Nanobody variants against an Asgard YCII-related domain protein

The target is a YCII-related domain-containing protein from the Asgard group, or possibly one domain of it: METQSFVIMLRPANDYGTEGTEEKVSEHFKYLQSLLKDGTLTMAGRFSEVLIGLTMIEAKSREAALEIMRNDPAVKSGIFHAELYPWRIALKAE

The starting binder is a nanobody (VHH): EVQLLESGGGLVQPGGSLRLSCAASGFDISDYVMYWVRQAPGKGPEWVSTINPERGKTYYADSVKGRFTISRDNSKNTLYLQMNSLRAEDTAVYYCAKIGDEEPYYWYLYRGQGTLVTVSS

Predicted starting complex, target first:
Amino acid sequence: METQSFVIMLRPANDYGTEGTEEKVSEHFKYLQSLLKDGTLTMAGRFSEVLIGLTMIEAKSREAALEIMRNDPAVKSGIFHAELYPWRIALKAE
Amino acid sequence: EVQLLESGGGLVQPGGSLRLSCAASGFDISDYVMYWVRQAPGKGPEWVSTINPERGKTYYADSVKGRFTISRDNSKNTLYLQMNSLRAEDTAVYYCAKIGDEEPYYWYLYRGQGTLVTVSS
């Protein structure tokens, strides 16, 4: 099945810092680990200087990628704002 | 135990200045990327400024460039934010922060109680 590459950009949202934030950050990380294990997620990280995270995924369509983004516990709870961008990989190390 | 204590907030007129302080304990601020983050009523946290441990390089949000200066005094383990030319839209609770570097808390901000800055005529 052919897939496409997407980037999910994350930043703290309005509810970040409210009670339960620490737990949702942990749940978010475990969600990403599950995506890594099943091959959906190829790379994820946070910029060292600014409060922006990037999650790189493979999905069969934009709608599938949006569903993956919206199912993130941190996005669902409102502690992260997320945006989805399709992208074309030009170079990647082996 | 990581502790951060912000101070120096208050009521100031537009165009005024304030200097915020953040006393840190439980870690050495010279070893970590340190942040100032602010949160206005009803809004999410907004990144303001960063100072990294390597050469003390600083970064600023566009909304504060030229008006705010982040600095640190390693001998006092204290982070500062000099805020000049203050505007009403700078009104917020200001937090200094260290971010987590261990799984699963890689995205977690360790911050203090914050200090309120109110810019009002």
């Amino acid at each position: 099945m052919e897939t496409q590459s997407f980037v999910i950009m994350l930043r703290p949202a309005n509810d970040y810092g409210t009670e339960g934030t620490e737990e949702k950050v942990s749940e978010h990380f475990k969600y990403l680990q599950s995506l890594l294990k099943d091959g959906t997620l190829t790379m994820a990280g946070r910029f060292s200087e600014v409060l922006i995270g990037l999650t790189m995924i493979e999905a069969k369509s934009r709608e599938a990628a949006l569903e993956i983004m919206r199912n993130d516990p941190a996005v669902k709870s409102g502690i992260f704002h997320a945006e989805l961008y399709p992208w074309r990989i030009a170079l990647k190390a082996e | 135990e990581v502790q951060l204590l912000e101070s120096g907030g208050g009521l100031v007129q537009p165009g005024g200045s304030l200097r915020l302080s953040c006393a840190a304990s439980g870690f050495d601020i010279s070893d970590y990327v340190m942040y100032w983050v602010r949160q206005a009523p009803g809004k999410g946290p907004e990144w303001v400024s960063t100072i990294n441990p390597e050469r003390g390089k600083t970064y600023y949000a566009d909304s504060v460039k030229g008006r705010f200066t982040i600095s640190r005094d390693n001998s006092k383990n204290t982070l500062y934010l000099q805020m000049n030319s203050l505007r009403a839209e700078d009104t917020a609770v200001y937090y200094c922060a260290k971010i987590g570097d261990e799984e699963p808390y890689y995205w977690y901000l360790y911050r203090g109680q914050g200090t309120l800055v109110t810019v009002s005529s």

Residues are numbered sequentially along each chain, not by an antibody scheme. All structures and binding outcomes here come from computation, and none has been measured.

The target's site includes a helical face bearing Glu22, Val25, Ser26 and Phe29, a strand and loop running from Arg46 to Ile52, and another loop around Tyr16. The nanobody's CDR3 lies against the helix and reaches Arg46, Leu51 and Tyr16. CDR1 and CDR2 meet target Glu49, while framework Pro45 and Trp47 rest against the loops. Each variant is compared with its parent, the best design so far.

1. I99L/Y105D reduces predicted binding. In the parent, CDR3 Ile99 lies against target Arg46, and Tyr105 against target Glu22. The variant has no reliable pose, so its contacts are unknown, but replacing a ring with a carboxylate beside Glu22 could cause repulsion.

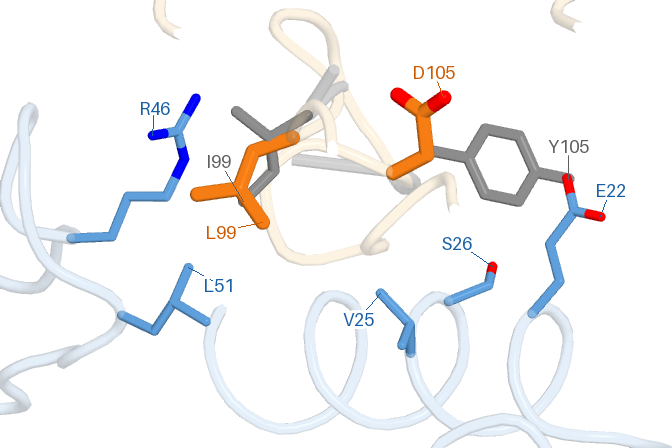
I99L/Y105D near target Glu22, Arg46 and Leu51, with old side chains gray, new ones orange and target residues blue. These views use one predicted model apiece and draw its polar contacts as dashes; the text follows the consensus of the predictions, so the two can differ.

2. E103Q/Y105E also underperforms the starting design in silico. The binder gives up a charge beside target Phe29 and acquires one where Tyr105 meets target Glu22. Like charges may again be the problem, although the model cannot place this variant with confidence.

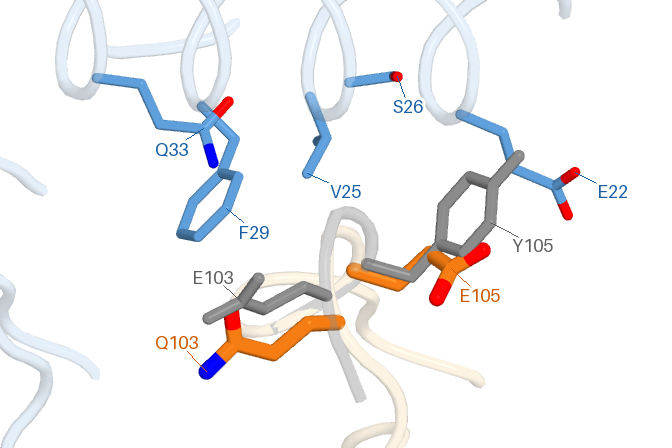
E103Q/Y105E with target Glu22, Ser26, Phe29 and Gln33.

3. With Y105W/Y108D, computed binding goes down. The parent's Tyr108 covers target Thr21, Glu22 and Val25. No dependable pose emerges, but a short, charged aspartate seems a poor substitute on this acidic and partly nonpolar patch. The effect of Trp105 cannot be separated out.

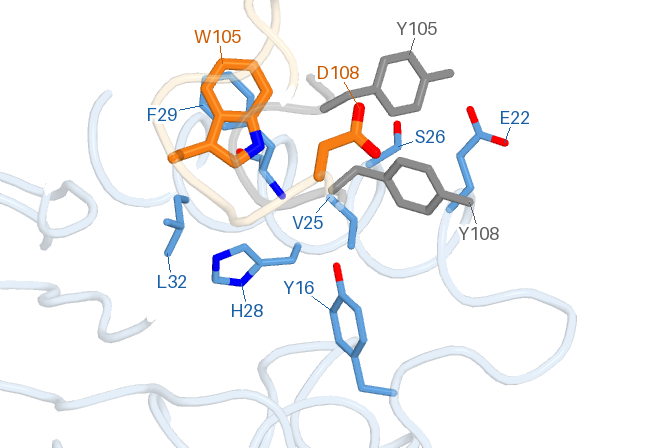
Y105W/Y108D laid onto the parent's pose, near target Tyr16, Glu22, Val25 and Phe29.

4. P104T/L109N gives a predicted loss. Binder Pro104 touches target Ser26 and Phe29, while Leu109 sits against target Tyr16 and Leu51 and hydrogen bonds to Tyr16 through its backbone. The new geometry is uncertain, but both replacements bring polar groups to largely hydrophobic contacts.

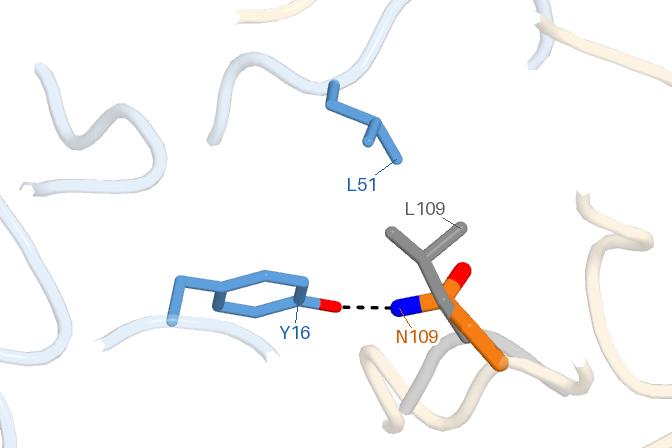
L109N beside target Tyr16 and Leu51.

5. Y35M/I99W improves predicted binding and becomes the parent. Where Ile99 meets only target Arg46, Trp99 also reaches Leu51 and hydrogen bonds to the backbone at Phe47 and Val50. In CDR1, Met35 keeps the Leu51 contact but gives up tyrosine's contacts with target Ser48 and Glu49; binder Val33 and Asn52 now engage Glu49. An indole offers both a broad surface and a hydrogen bond donor, which plausibly suits this loop, though either mutation may contribute.

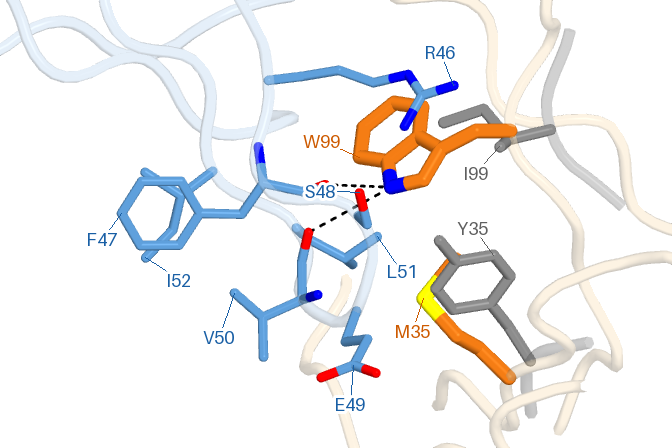
Y35M/I99W along the target segment from Arg46 to Ile52.

6. Y106W/L109W sends computed binding sharply down. Trp106 retains tyrosine's contacts with target Phe29 and Arg46 and adds His28, Leu32 and Gly45. Trp109, however, finds no stable contact, losing leucine's hold on target Tyr16 and Leu51. Position 109 may lack room for so large a ring, and extra contacts elsewhere do not guarantee a gain.

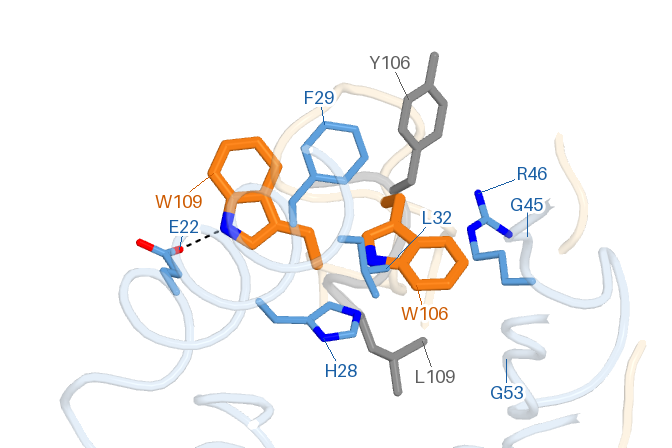
Y106W/L109W with target His28, Phe29, Leu32 and Arg46.

7. W99L/Y106S brings a large predicted loss. Leucine cannot supply the side-chain hydrogen bonds that Trp99 makes to the target backbone, and serine lacks the ring that Tyr106 sets against target Phe29. Either could matter; the variant's placement is too uncertain to say more.

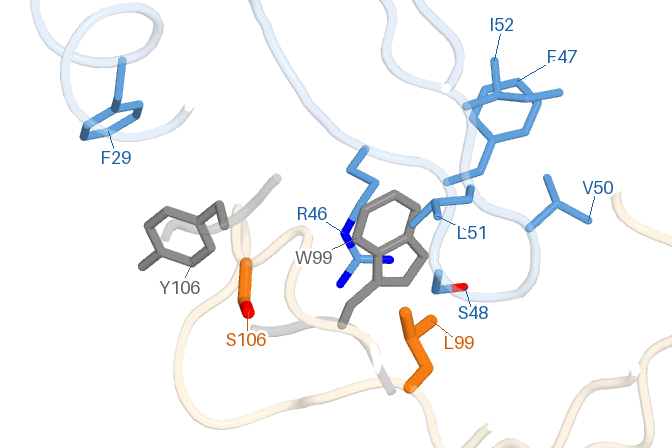
W99L/Y106S near target Phe29, Arg46, Phe47 and Leu51.

8. V33L/Y105F underperforms in silico. In CDR1, Leu33 adds target Ser48 to valine's Glu49 contact, and Phe105 stays against target Glu22 as tyrosine does. Binder Trp107 loses a hydrogen bond to the backbone of target Gly45, but the contacts at the mutated positions do not explain the decline.

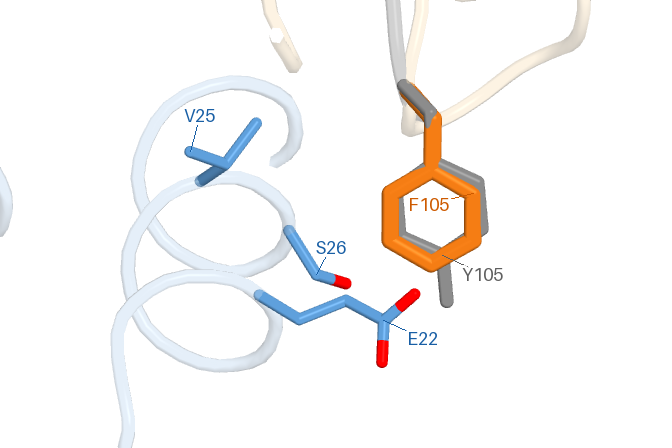
Y105F beside target Glu22, Val25 and Ser26.

9. For Y108H/L109V, predicted binding is greatly reduced. Histidine offers a smaller, more polar ring to target Thr21, Glu22 and Val25, and valine has less reach than leucine toward Tyr16 and Leu51. Poorer packing at both positions is a reasonable inference, with no trustworthy pose to check it against.

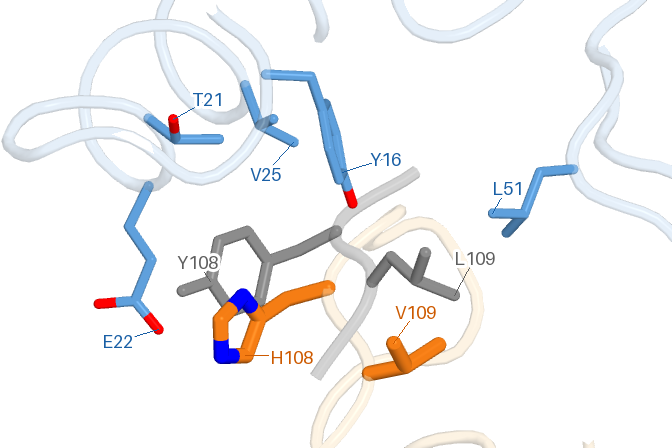
Y108H/L109V with target Tyr16, Glu22, Val25 and Leu51.

10. V33Y/Y108F outperforms the parent in silico, and both mutations carry forward. Tyr33 spans target Ser48 and Glu49, where valine reaches only Glu49. Phe108 lets go of target Thr21 but keeps Glu22 and Val25, suggesting that the hydroxyl is dispensable. Binder Tyr59 replaces Asn52 as a hydrogen bond partner of Glu49, and binder Asp101 gains a salt bridge to target Arg46, so part of the benefit may be indirect.

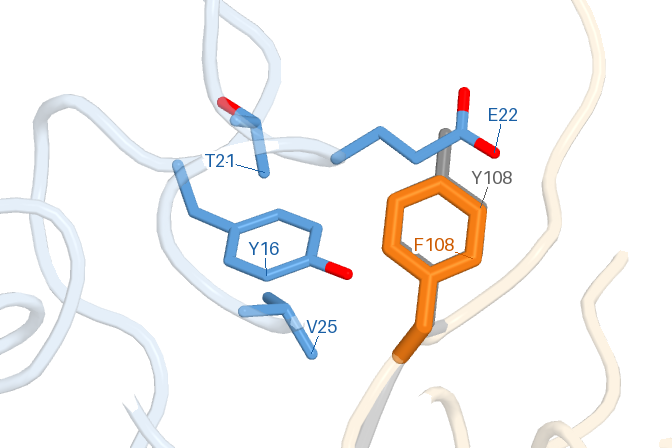
Y108F near target Tyr16, Thr21, Glu22 and Val25.

11. With Y106K/F108N, computed binding falls steeply. The mutations remove the rings that cover target Phe29 and Val25, and the model settles on no convincing complex. Lost hydrophobic packing is a likely cause, and lysine's charge may also be unwelcome near target Arg46.

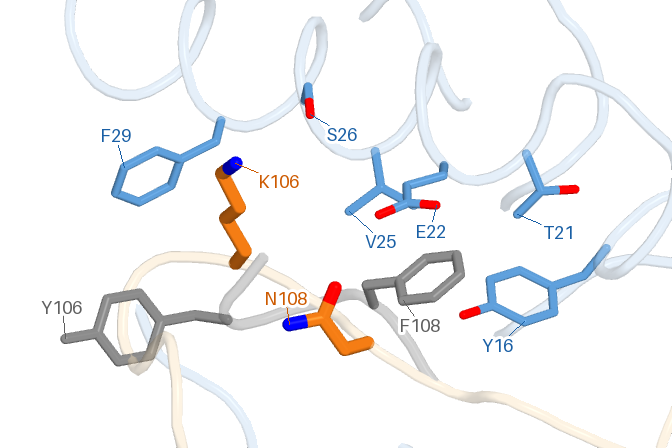
Y106K/F108N with target Glu22, Val25 and Phe29.

12. W99Y/Y105P produces a large predicted loss. Tyr99 still lies against target Arg46 and Leu51 but lacks tryptophan's hydrogen bond to the Phe47 backbone. Pro105 only grazes the helix, whereas Tyr105 both packs against and hydrogen bonds to target Glu22. Binder Gly100 and Asp101 also lose their polar links to Arg46, which suggests a wider disturbance of CDR3.

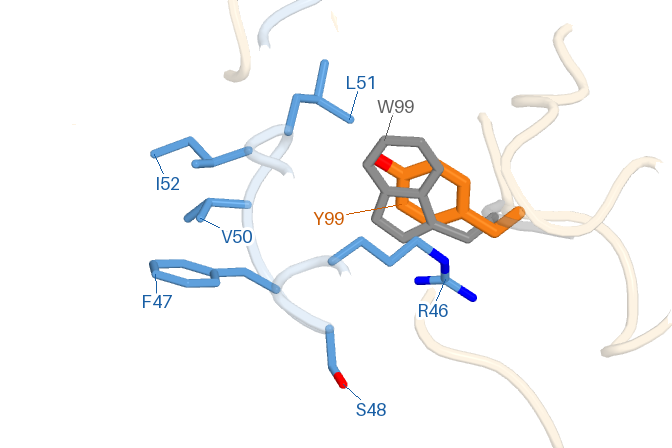
W99Y beside target Arg46, Phe47 and Leu51.

13. T50K/W107Y underperforms by a wide margin in silico. In the parent, CDR2 Thr50 hydrogen bonds to the backbone of target Glu49, and Trp107 nestles among target residues including Phe29, Leu32, Arg46 and Phe80, bonding to the Gly45 backbone. Lysine may be too long for the first role and tyrosine too small for the second, but the variant has no reliable pose.

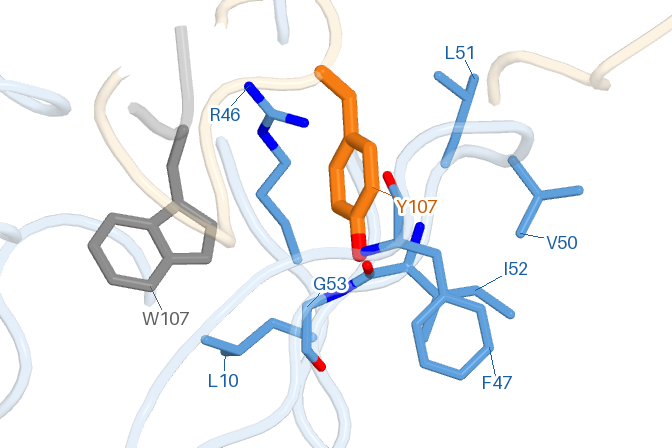
W107Y laid onto the parent's pose, near target Leu10, Arg46, Leu51 and Ile52.

14. With P104I/F108Y, computed binding goes up, making this the new parent. Ile104 touches target Ser26 and Phe29 just as proline does, and the restored Tyr108 regains target Thr21. Nearby, binder Tyr105 reaches Ser26 and Tyr106 hydrogen bonds to target His28, while Trp99 shifts its bond from the target backbone at Phe47 to Ser48. Removing proline may let CDR3 settle better on the helix, though neither mutation is tested alone.

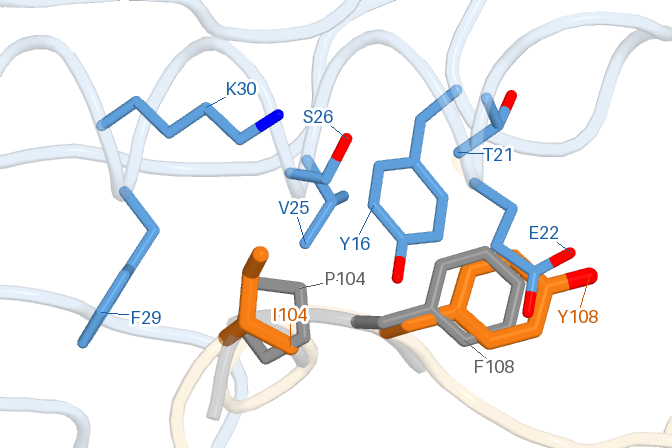
P104I/F108Y with target Thr21, Glu22, Val25, Ser26 and Phe29.

15. W99L/I104P strongly reduces predicted binding. Leu99 keeps target Arg46 and Leu51 but loses both packing and the hydrogen bond at Ser48. Pro104 has the same partners as isoleucine, although binder Tyr106 parts from target His28. Since earlier parents accommodate Pro104, the missing indole seems the likelier main cause.

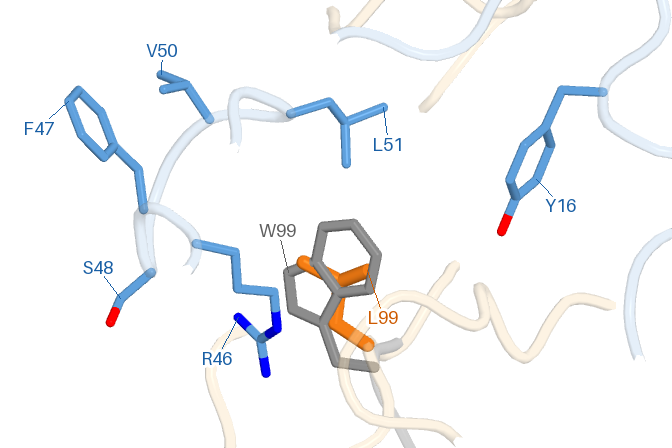
W99L near target Arg46, Ser48 and Leu51.

16. W99Q/Y108H gives a large predicted loss. Glutamine can donate a hydrogen bond but lacks the broad face that Trp99 presents to target Arg46, Ser48 and Leu51. Histidine again puts a smaller, more polar ring where Tyr108 meets target Val25. Without a credible pose, both explanations remain tentative.

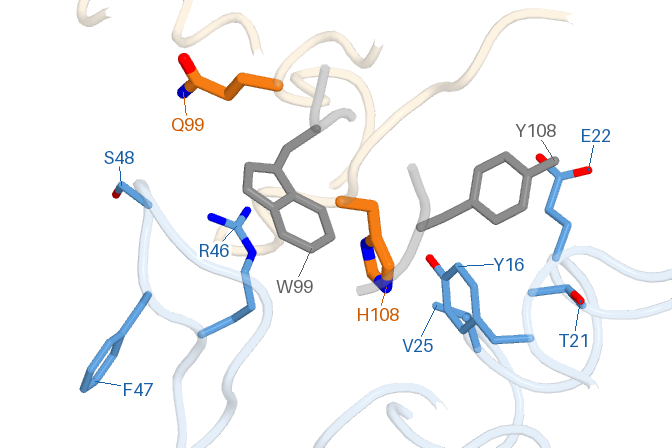
W99Q/Y108H laid onto the parent's pose, near target Glu22, Val25, Arg46 and Ser48.

The best design overall is variant 14, which carries V33Y/Y35M/I99W/P104I relative to the start. Its interface is modelled with confidence, and its predicted binding is greatly improved over the starting design.

Its sequence is: EVQLLESGGGLVQPGGSLRLSCAASGFDISDYYMMWVRQAPGKGPEWVSTINPERGKTYYADSVKGRFTISRDNSKNTLYLQMNSLRAEDTAVYYCAKWGDEEIYYWYLYRGQGTLVTVSS

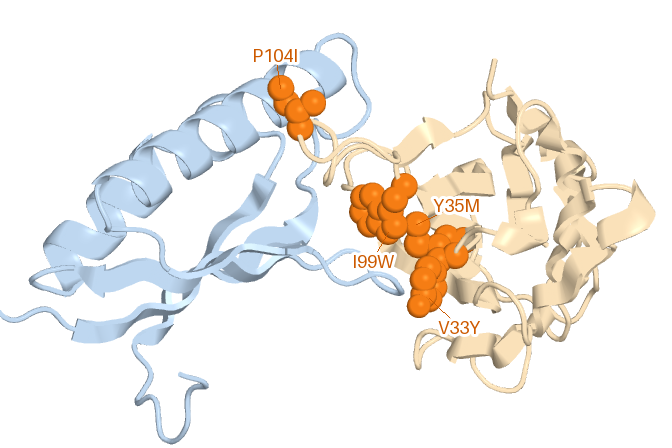
The final complex, with the target pale blue, the binder pale orange and side chains that differ from the start as orange spheres.

Against this target, the predictions favor an aromatic-rich CDR3. At binder position 99 they favor tryptophan, which combines packing against target Arg46 and Leu51 with a hydrogen bond to the loop backbone. Binder Trp107 fills a largely hydrophobic pocket, and Leu109 holds target Tyr16. Along the helix, the favored binder residues are Ile104, Tyr105, Tyr106 and either tyrosine or phenylalanine at 108. Outside CDR3, binder Tyr33, Thr50 and Tyr59 surround target Glu49, and Met35 rests on target Leu51.

The predictions disfavor acidic side chains near target Glu22, smaller replacements for the binder's tryptophans, small or strongly polar residues at 106 and 108, and departures from leucine at 109. Because every variant pairs two mutations, these preferences are inferred from combinations. Together they point to a binder that covers the target's nonpolar patches with well-fitted rings while keeping hydrogen bonds to its exposed backbone.